# A nanobody interface with a bacterial HIT domain-containing protein

Target, a bacterial HIT domain-containing protein: MSDCLFCKFVAREIVPDVVAESEHSLAFRDINPQAPTHVLVVPKRHVENAGELAKASAEELADLVLLARAAARQDGLVDGYRLVFNTGAQAGQTVFHAHLHVLGGRTMEWPPG

Starting nanobody (VHH): QVQLQESGGGLVQAGGSLRLSCAASERDISDMSVGWYRQAPGKEREFVATISKTGRIEYADSVKGRFTISRDNAKNTVYLQMNSLKPEDTAVYYCAALGSDDGDYKLYWGQGTQVTVSS

Modelled complex:
Amino acid sequence: MSDCLFCKFVAREIVPDVVAESEHSLAFRDINPQAPTHVLVVPKRHVENAGELAKASAEELADLVLLARAAARQDGLVDGYRLVFNTGAQAGQTVFHAHLHVLGGRTMEWPPG
Amino acid sequence: QVQLQESGGGLVQAGGSLRLSCAASERDISDMSVGWYRQAPGKEREFVATISKTGRIEYADSVKGRFTISRDNAKNTVYLQMNSLKPEDTAVYYCAALGSDDGDYKLYWGQGTQVTVSS
């Protein structure tokens, strides 16, 4: 039994606002969006961050990024979007299951952080 | 913090209808996603229906066309209208609210209400 909320989303034990699903990944809308498009893409494998995912499986990391691209295309983000991994508490990570933020639908500001 | 209280459960004959209510207190649910889940004896809790804060709705295949989820933010309440009930719908029904507190996802559960459908 998993205490991880995103694992529960993957297992459909708790159902978020799902956008898309692939063989290795699930995309759903952030409950408190910070841009007109704010989608989270998570690997089905429970790993704590993107680096651990990359170490476990390059294929699963590629799948994650490709599903993020598909989600951006579904929302019509033809002029650009930002992909962000927050790694660790100082970077604002609050759920320790790797997740890729897809942000778009407005001009993305510089600096990136 | 939000506290959730389900009501409206009971005994009903197959083919009948019930309306469950999930009343929230201590916090507005207008900024939360709310769903219904059910657990039959000896089985794992399963998804029934969810409604997002923007009104997006999803149903489990087993209840689609028979159950309707809705929300009334003014009454701080979410409803599950259950029509054409079957004995297989017998379970304890829980509402759950999913929100964010300062960037932290938080999941809140109600106490559950028993629904029993007799043949």

The target site combines a hydrophobic helix bearing Leu5, Phe6 and Phe9, a loop from Arg12 to Val18, a stretch around Ile31, and a loop carrying Thr94 and Val95. The binder meets it with CDR2, CDR3 and several framework residues. Numbering is sequential along each chain and follows no antibody scheme.

All structures and outcomes here are model predictions, so experiments might show something different. Each candidate is built on the running best, initially the starting nanobody.

## CDR2 and CDR3 against the target's loops

The first candidate is S52D+G103H. Binder Ser52 grazes target Asp17, and Gly103 makes a backbone hydrogen bond to target Thr94. In terms of predicted binding, the pair is inferior to the running best. His103 keeps the backbone bond, but Asp52 puts a negative charge beside Asp17. Repulsion is a plausible cause, though neither substitution is tested alone.

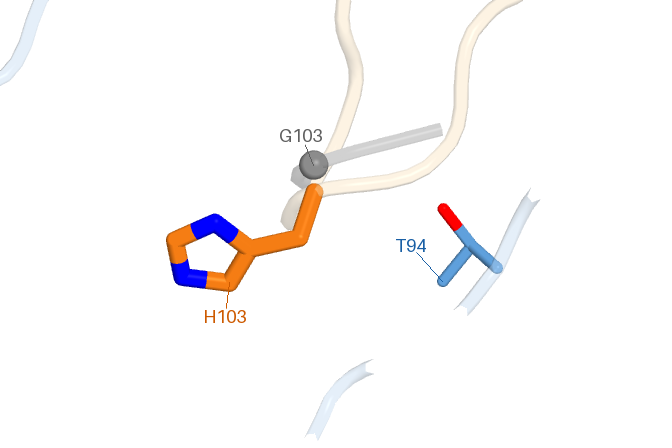
G103H beside target Thr94, with the old side chain gray, the new one orange and target residues blue. Throughout, dashed lines are the polar contacts of just the one model drawn; the description keeps to bonds found in a majority of the models.

S100Y enlarges a CDR3 serine that rests against target Asn32. In simulations of the complex, this variant is predicted to bind about as favorably as the running best, and it is not kept. Tyr100 reaches target Ile31 as well as Asn32, apparently to little benefit.

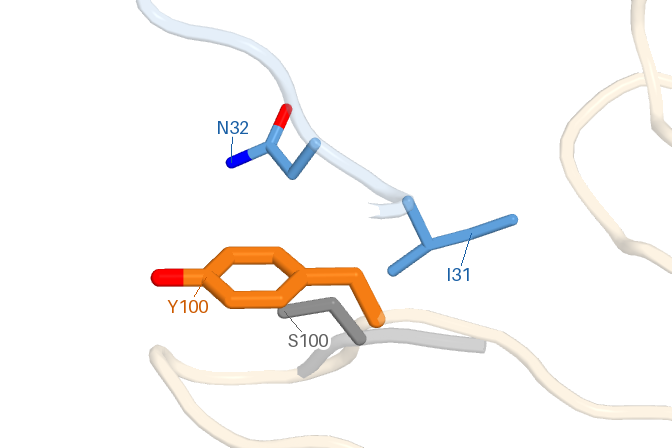
S100Y with target Ile31 and Asn32.

S100Y+L107V repeats that substitution and shortens binder Leu107, which leans on target Ile14. Here the pair raises predicted binding, and both substitutions are carried forward. Tyr100 and Val107 retain the old partners, while binder Leu98 gains target Pro16 and binder Tyr105 gains packing against target Asp30 and Val95. Since S100Y alone is neutral, Val107 seems to make the difference, at least alongside Tyr100, perhaps by letting CDR3 settle differently.

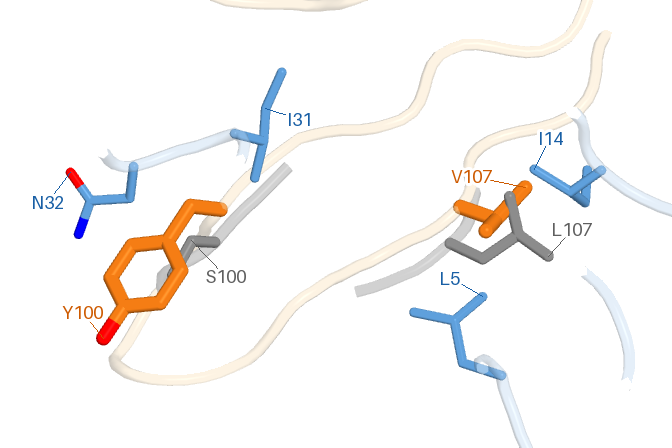
S100Y+L107V with target Leu5, Ile14, Ile31 and Asn32.

## The CDR2 face and binder position 100

T50W+E58D alters binder Thr50, which sits against target Val15, and Glu58, which forms a salt bridge with target Arg12. Modelling suggests much poorer binding to the target. The variant cannot be placed reliably, so its contacts are unknown, but tryptophan may be too bulky for the space beside Val15.

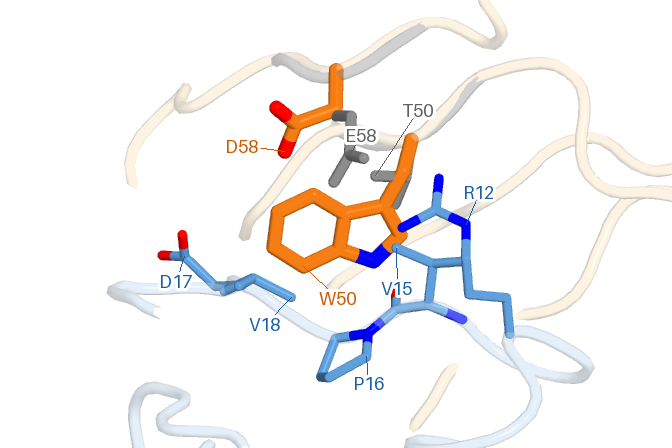
T50W+E58D laid onto the earlier design's pose, with target Arg12 and Val15 to Val18.

Y100P replaces the binder tyrosine lying against target Asn32. The prediction places it far below the running best. Pro100 touches target Ile31 and Asn32, but binder Tyr105 loses target Val95. Proline restricts the backbone and lacks an amide hydrogen, so it may distort a loop that accepts both serine and tyrosine.

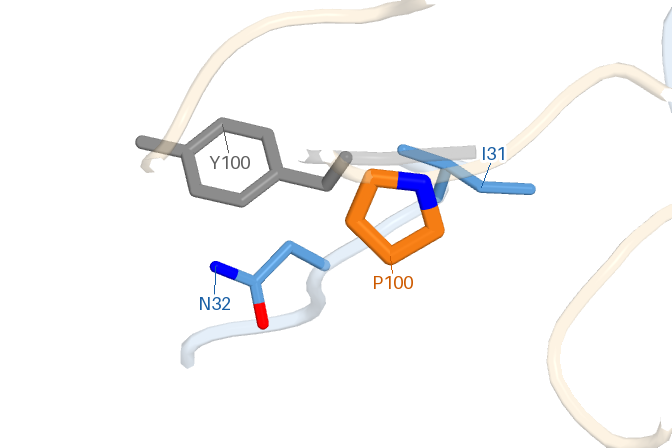
Y100P with target Ile31 and Asn32.

T50W alone changes the binder threonine next to target Val15. The predicted direction for binding is steeply downward. Again no dependable pose emerges. Tryptophan is thus enough to cause a large loss without E58D, probably by crowding the target loop.

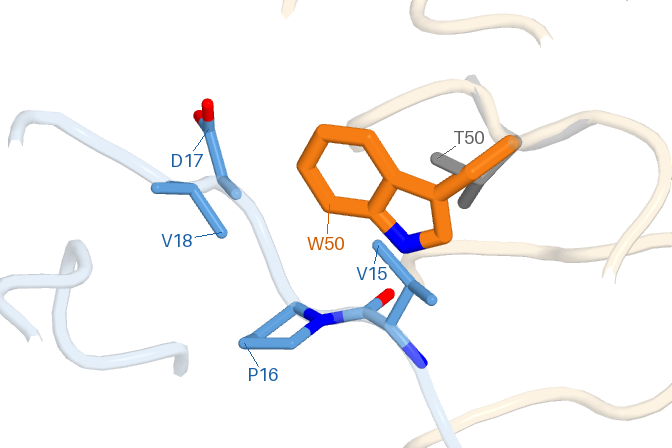
T50W laid onto the earlier design's pose, with target Val15 to Val18.

R56K exchanges a binder arginine that forms a salt bridge with target Asp17 and lies against both it and the like-charged Arg29. For binding the target, the substitution is expected to make the binder inferior to the running best. Lys56 keeps the salt bridge and hydrogen bonds to the backbone of target Val18, but the packing disappears. Arginine's broad, flat end group may therefore matter beyond its charge.

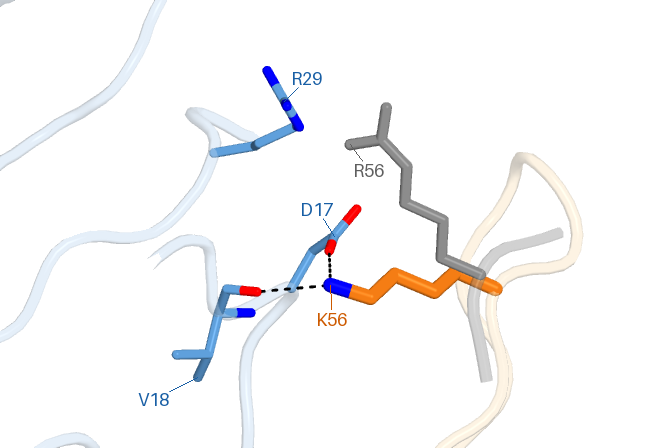
R56K with target Asp17, Val18 and Arg29.

R56S+Y100P removes the same arginine from target Asp17 and Arg29, and the tyrosine from target Asn32. In simulations, the variant is predicted to bind far less favorably than the running best. Ser56 hardly reaches Asp17, Pro100 meets target Ile31, and binder Tyr105 loses packing against target Asp30 and Val95. Proline alone is already very costly, so the serine's share is unclear.

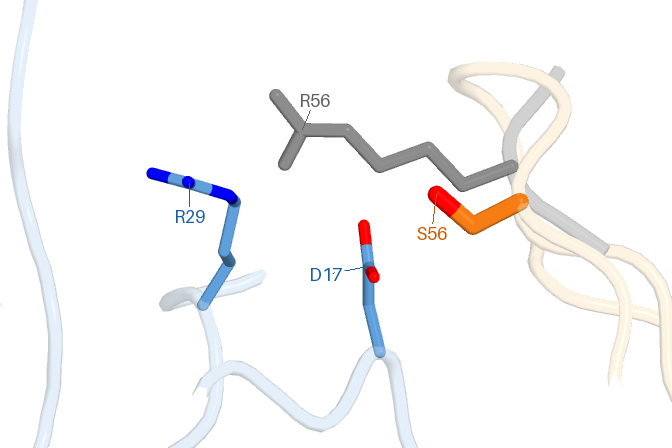
R56S with target Asp17 and Arg29.

## CDR3 and the hydrophobic helix

Y105L replaces a binder tyrosine that contacts target Leu5, Asp30, Ile31 and Val95 and hydrogen bonds to Asp30. Here the substitution keeps predicted binding roughly steady, and the tyrosine stays. Leu105 nestles against target Leu5 and Phe9, while binder Leu98 picks up Leu5 and Ile31 and binder Lys53 bonds to target Asn32. These gains may offset the tyrosine's lost contacts, suggesting that its hydrogen bond is dispensable.

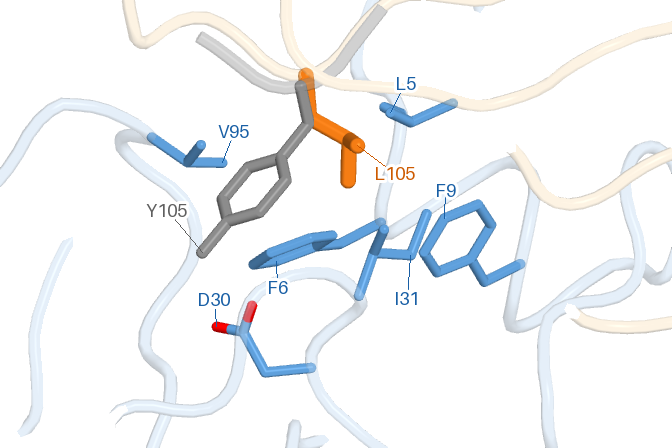
Y105L with target Leu5, Phe6, Phe9, Asp30, Ile31 and Val95.

A96V+Y100F enlarges binder Ala96, which only brushes target Ile14, and removes the hydroxyl from Tyr100 beside target Asn32. The calculation suggests much poorer binding. Val96 gains nothing, and Phe100 touches target Ile31 and Asn32. Among other losses, binder Leu98 leaves target Pro16 and binder Val107 leaves Ile14. Either substitution could be shifting CDR3 away from that loop.

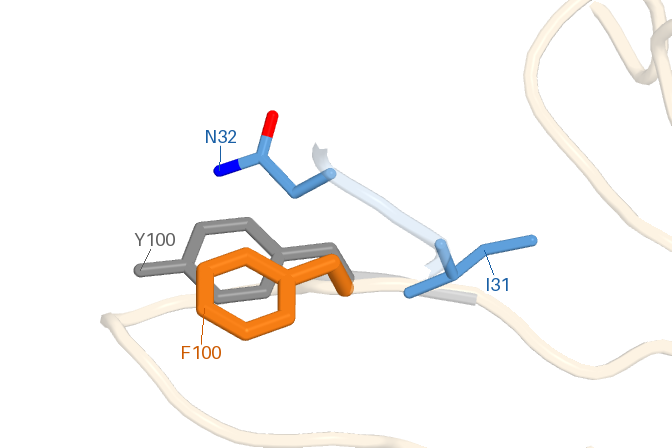
Y100F with target Ile31 and Asn32.

A96S+L98D changes the same alanine near target Ile14, along with binder Leu98, which rests on target Phe9 and Pro16. Modelling against the target places it far below the running best. No trustworthy arrangement is found. Burying a carboxylate against nonpolar side chains is a likely penalty, although Ser96 may contribute.

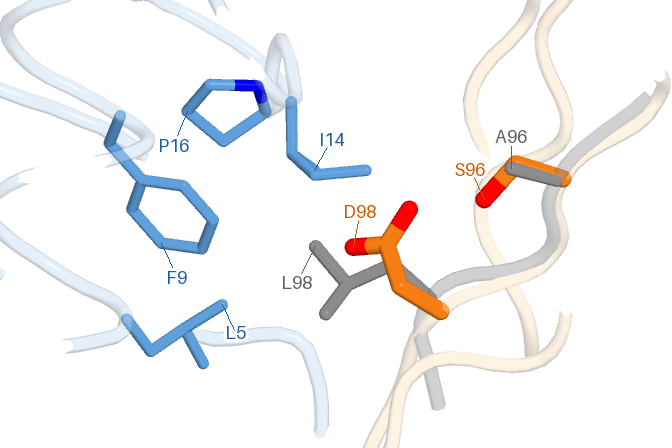
A96S+L98D laid onto the earlier design's pose, with target Leu5, Phe9, Ile14 and Pro16.

L98V+Y100R shortens the binder leucine on target Phe9 and Pro16 and replaces the tyrosine on target Asn32. Predicted binding heads sharply downward. The pose is too uncertain to interpret. Valine might fall short of the hydrophobic surface, or arginine might sit poorly there, and this pair cannot separate the two.

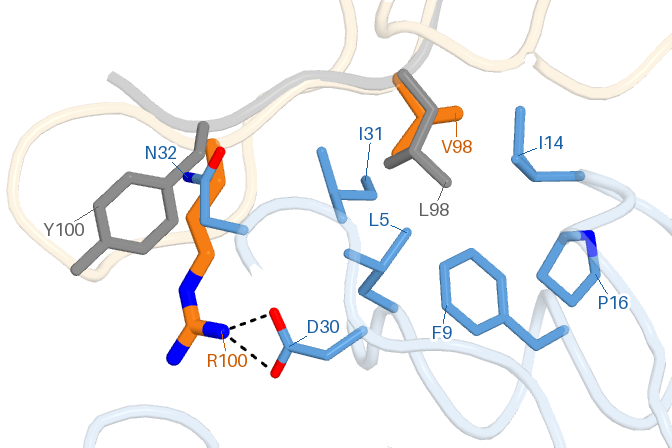
L98V+Y100R with target residues including Phe9, Pro16, Ile31 and Asn32.

## Charged binder positions and their neighbors

T50S+E58D trims binder Thr50, on target Val15, and Glu58, paired with target Arg12. In terms of computed binding, the candidate is inferior to the running best. Both shorter side chains scarcely reach their partners, and binder Arg56 trades its salt bridge to target Asp17 for contacts with target Val18. A looser fit along CDR2 may explain the decline.

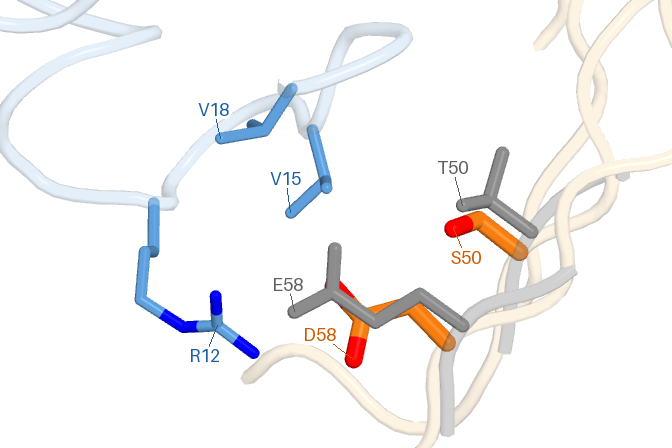
T50S+E58D with target Arg12, Val15 and Val18.

Y100P+D104E changes the binder tyrosine at target Asn32 and lengthens Asp104, which skims target Thr94. The variant is predicted to bind less favorably than the running best. Pro100 contacts target Ile31, and Glu104 remains peripheral. Binder Tyr105 loses target Val95 but gains target Phe9 and a bond to the Ile31 backbone, which may be why the loss is milder than with proline alone.

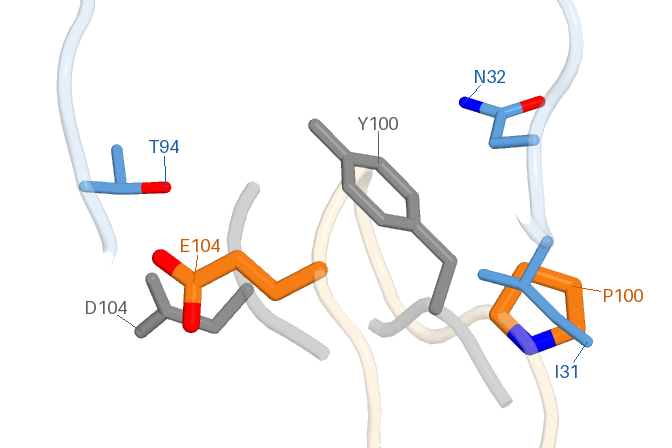
Y100P+D104E with target Ile31, Asn32 and Thr94.

R56M+L98M replaces binder Arg56, against target Asp17 and Arg29, and Leu98, against target Phe9 and Pro16. Here the pair greatly lowers predicted binding. Met98 preserves the leucine's partners, whereas Met56 gives up the salt bridge and packing. That points toward position 56, though neither methionine is tested separately.

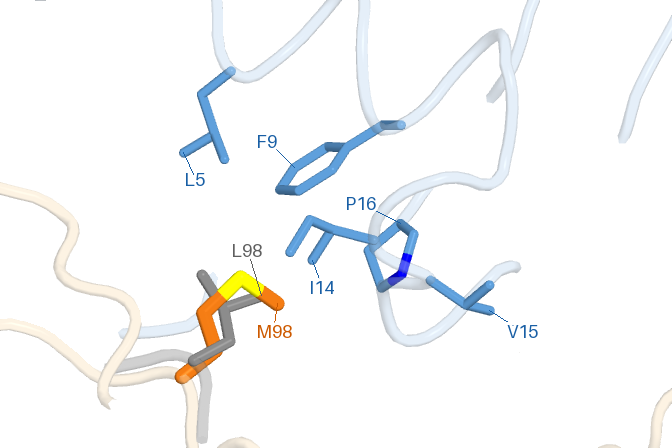
L98M with target Leu5, Phe9, Ile14, Val15 and Pro16.

E58Q neutralizes the binder glutamate that forms the salt bridge with target Arg12. Modelling suggests better binding, and Gln58 joins the running best. It hydrogen bonds to the backbone of target Pro16 and Val18. Unlike a carboxylate, an amide can both donate and accept hydrogen bonds, which probably suits this backbone well enough to outweigh the lost ion pair.

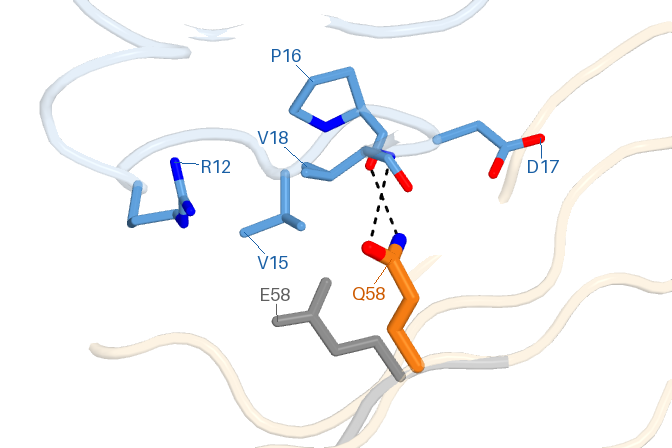
E58Q with target Arg12 and Val15 to Val18.

## CDR1 and the C-terminal side of CDR3

S33R+Y105T changes binder Ser33, marginally in touch with target Ile31, and Tyr105, which now contacts target Leu5 and Ile31 and bonds to Asp30. The prediction places it below the running best. Arg33 lies against target Pro16 and Asp17 and bonds to the backbone of Val15 and Pro16, while binder Gln58 loses its Pro16 bond. Thr105 keeps Leu5 and Ile31. Competition for the backbone or the smaller side chain at 105 could be responsible.

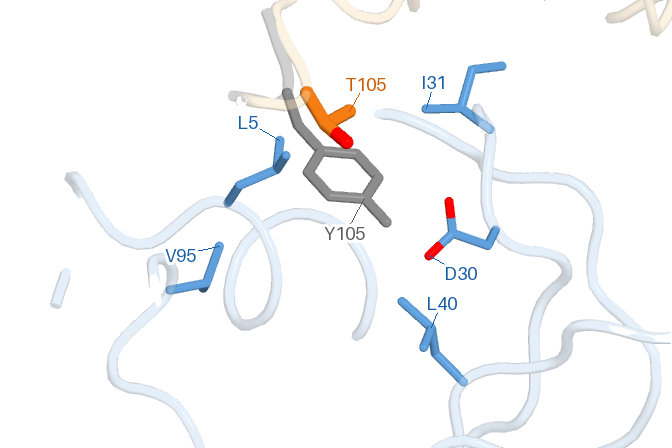
Y105T with target Leu5, Asp30, Ile31, Leu40 and Val95.

M32F+Y105W replaces binder Met32, which grazes target Ile31, and the same tyrosine at target Leu5, Asp30 and Ile31. The predicted direction for binding is upward, and both substitutions are kept. Trp105 forgoes the hydrogen bond but fits against target Leu5, Phe6, Phe9, Phe28, Asp30, Ile31 and Leu40. Better filling of this largely hydrophobic pocket is the likely reason. Phe32 makes no lasting target contact, though it could help indirectly.

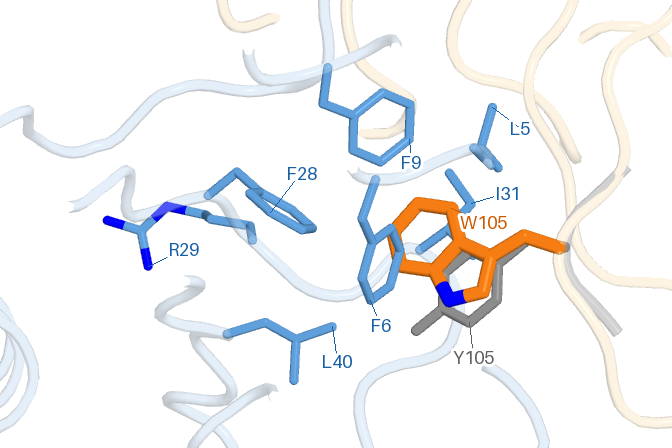
Y105W with target Leu5, Phe6, Phe9, Phe28, Arg29, Ile31 and Leu40.

D104E+V107Y alters binder Asp104, at the fringe of target Thr94 and Val95, and Val107, on target Ile14. For binding the target, the pair is expected to be on par with the running best, and it is not adopted. Glu104 has no consistent partner, while Tyr107 reaches target Leu5, Lys8 and Ile14. The contacts do not explain why this wider reach brings no gain.

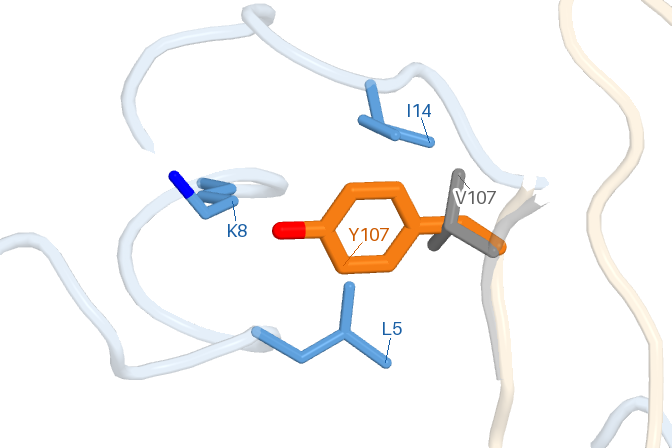
V107Y with target Leu5, Lys8 and Ile14.

## The whole interface

The overall best design carries M32F+E58Q+S100Y+Y105W+L107V. It is predicted to bind far better than the starting nanobody, and its interface is modelled with confidence.

Final sequence: QVQLQESGGGLVQAGGSLRLSCAASERDISDFSVGWYRQAPGKEREFVATISKTGRIQYADSVKGRFTISRDNAKNTVYLQMNSLKPEDTAVYYCAALGYDDGDWKVYWGQGTQVTVSS

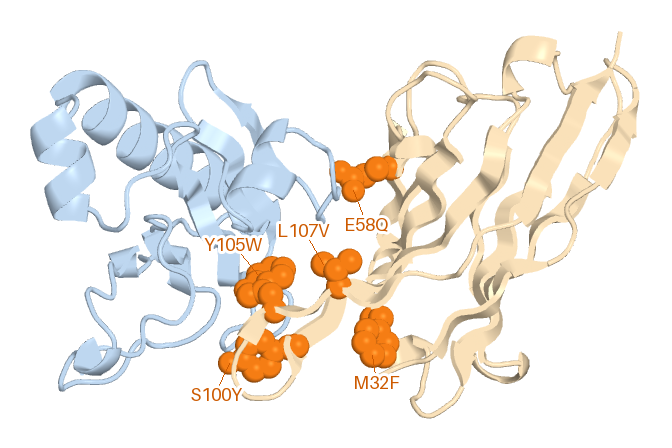
The final complex, with the target pale blue, the binder pale orange and side chains that differ from the start as orange spheres.

The predictions favor a hydrophobic center in CDR3: a large side chain at binder position 105, with tryptophan filling the pocket around target Phe6, Phe9 and Phe28 in the best design, and Leu98 on target Phe9 and Pro16. Binder Tyr37, Val107 and Trp109 surround target Ile14, and binder Phe47 and Thr50 cover target Val15, although the framework positions are untested. Binder Tyr100, favored together with Val107, covers target Ile31 and Asn32.

Along CDR2, the predictions favor arginine at 56, for both charge and packing at target Asp17, and glutamine at 58, for bonding to the target backbone. They strongly disfavor tryptophan at 50 and proline at 100. Less directly, paired substitutions argue against acidic residues at 52 or 98, uncharged residues at 56, and shorter side chains at 50, 58 or 98.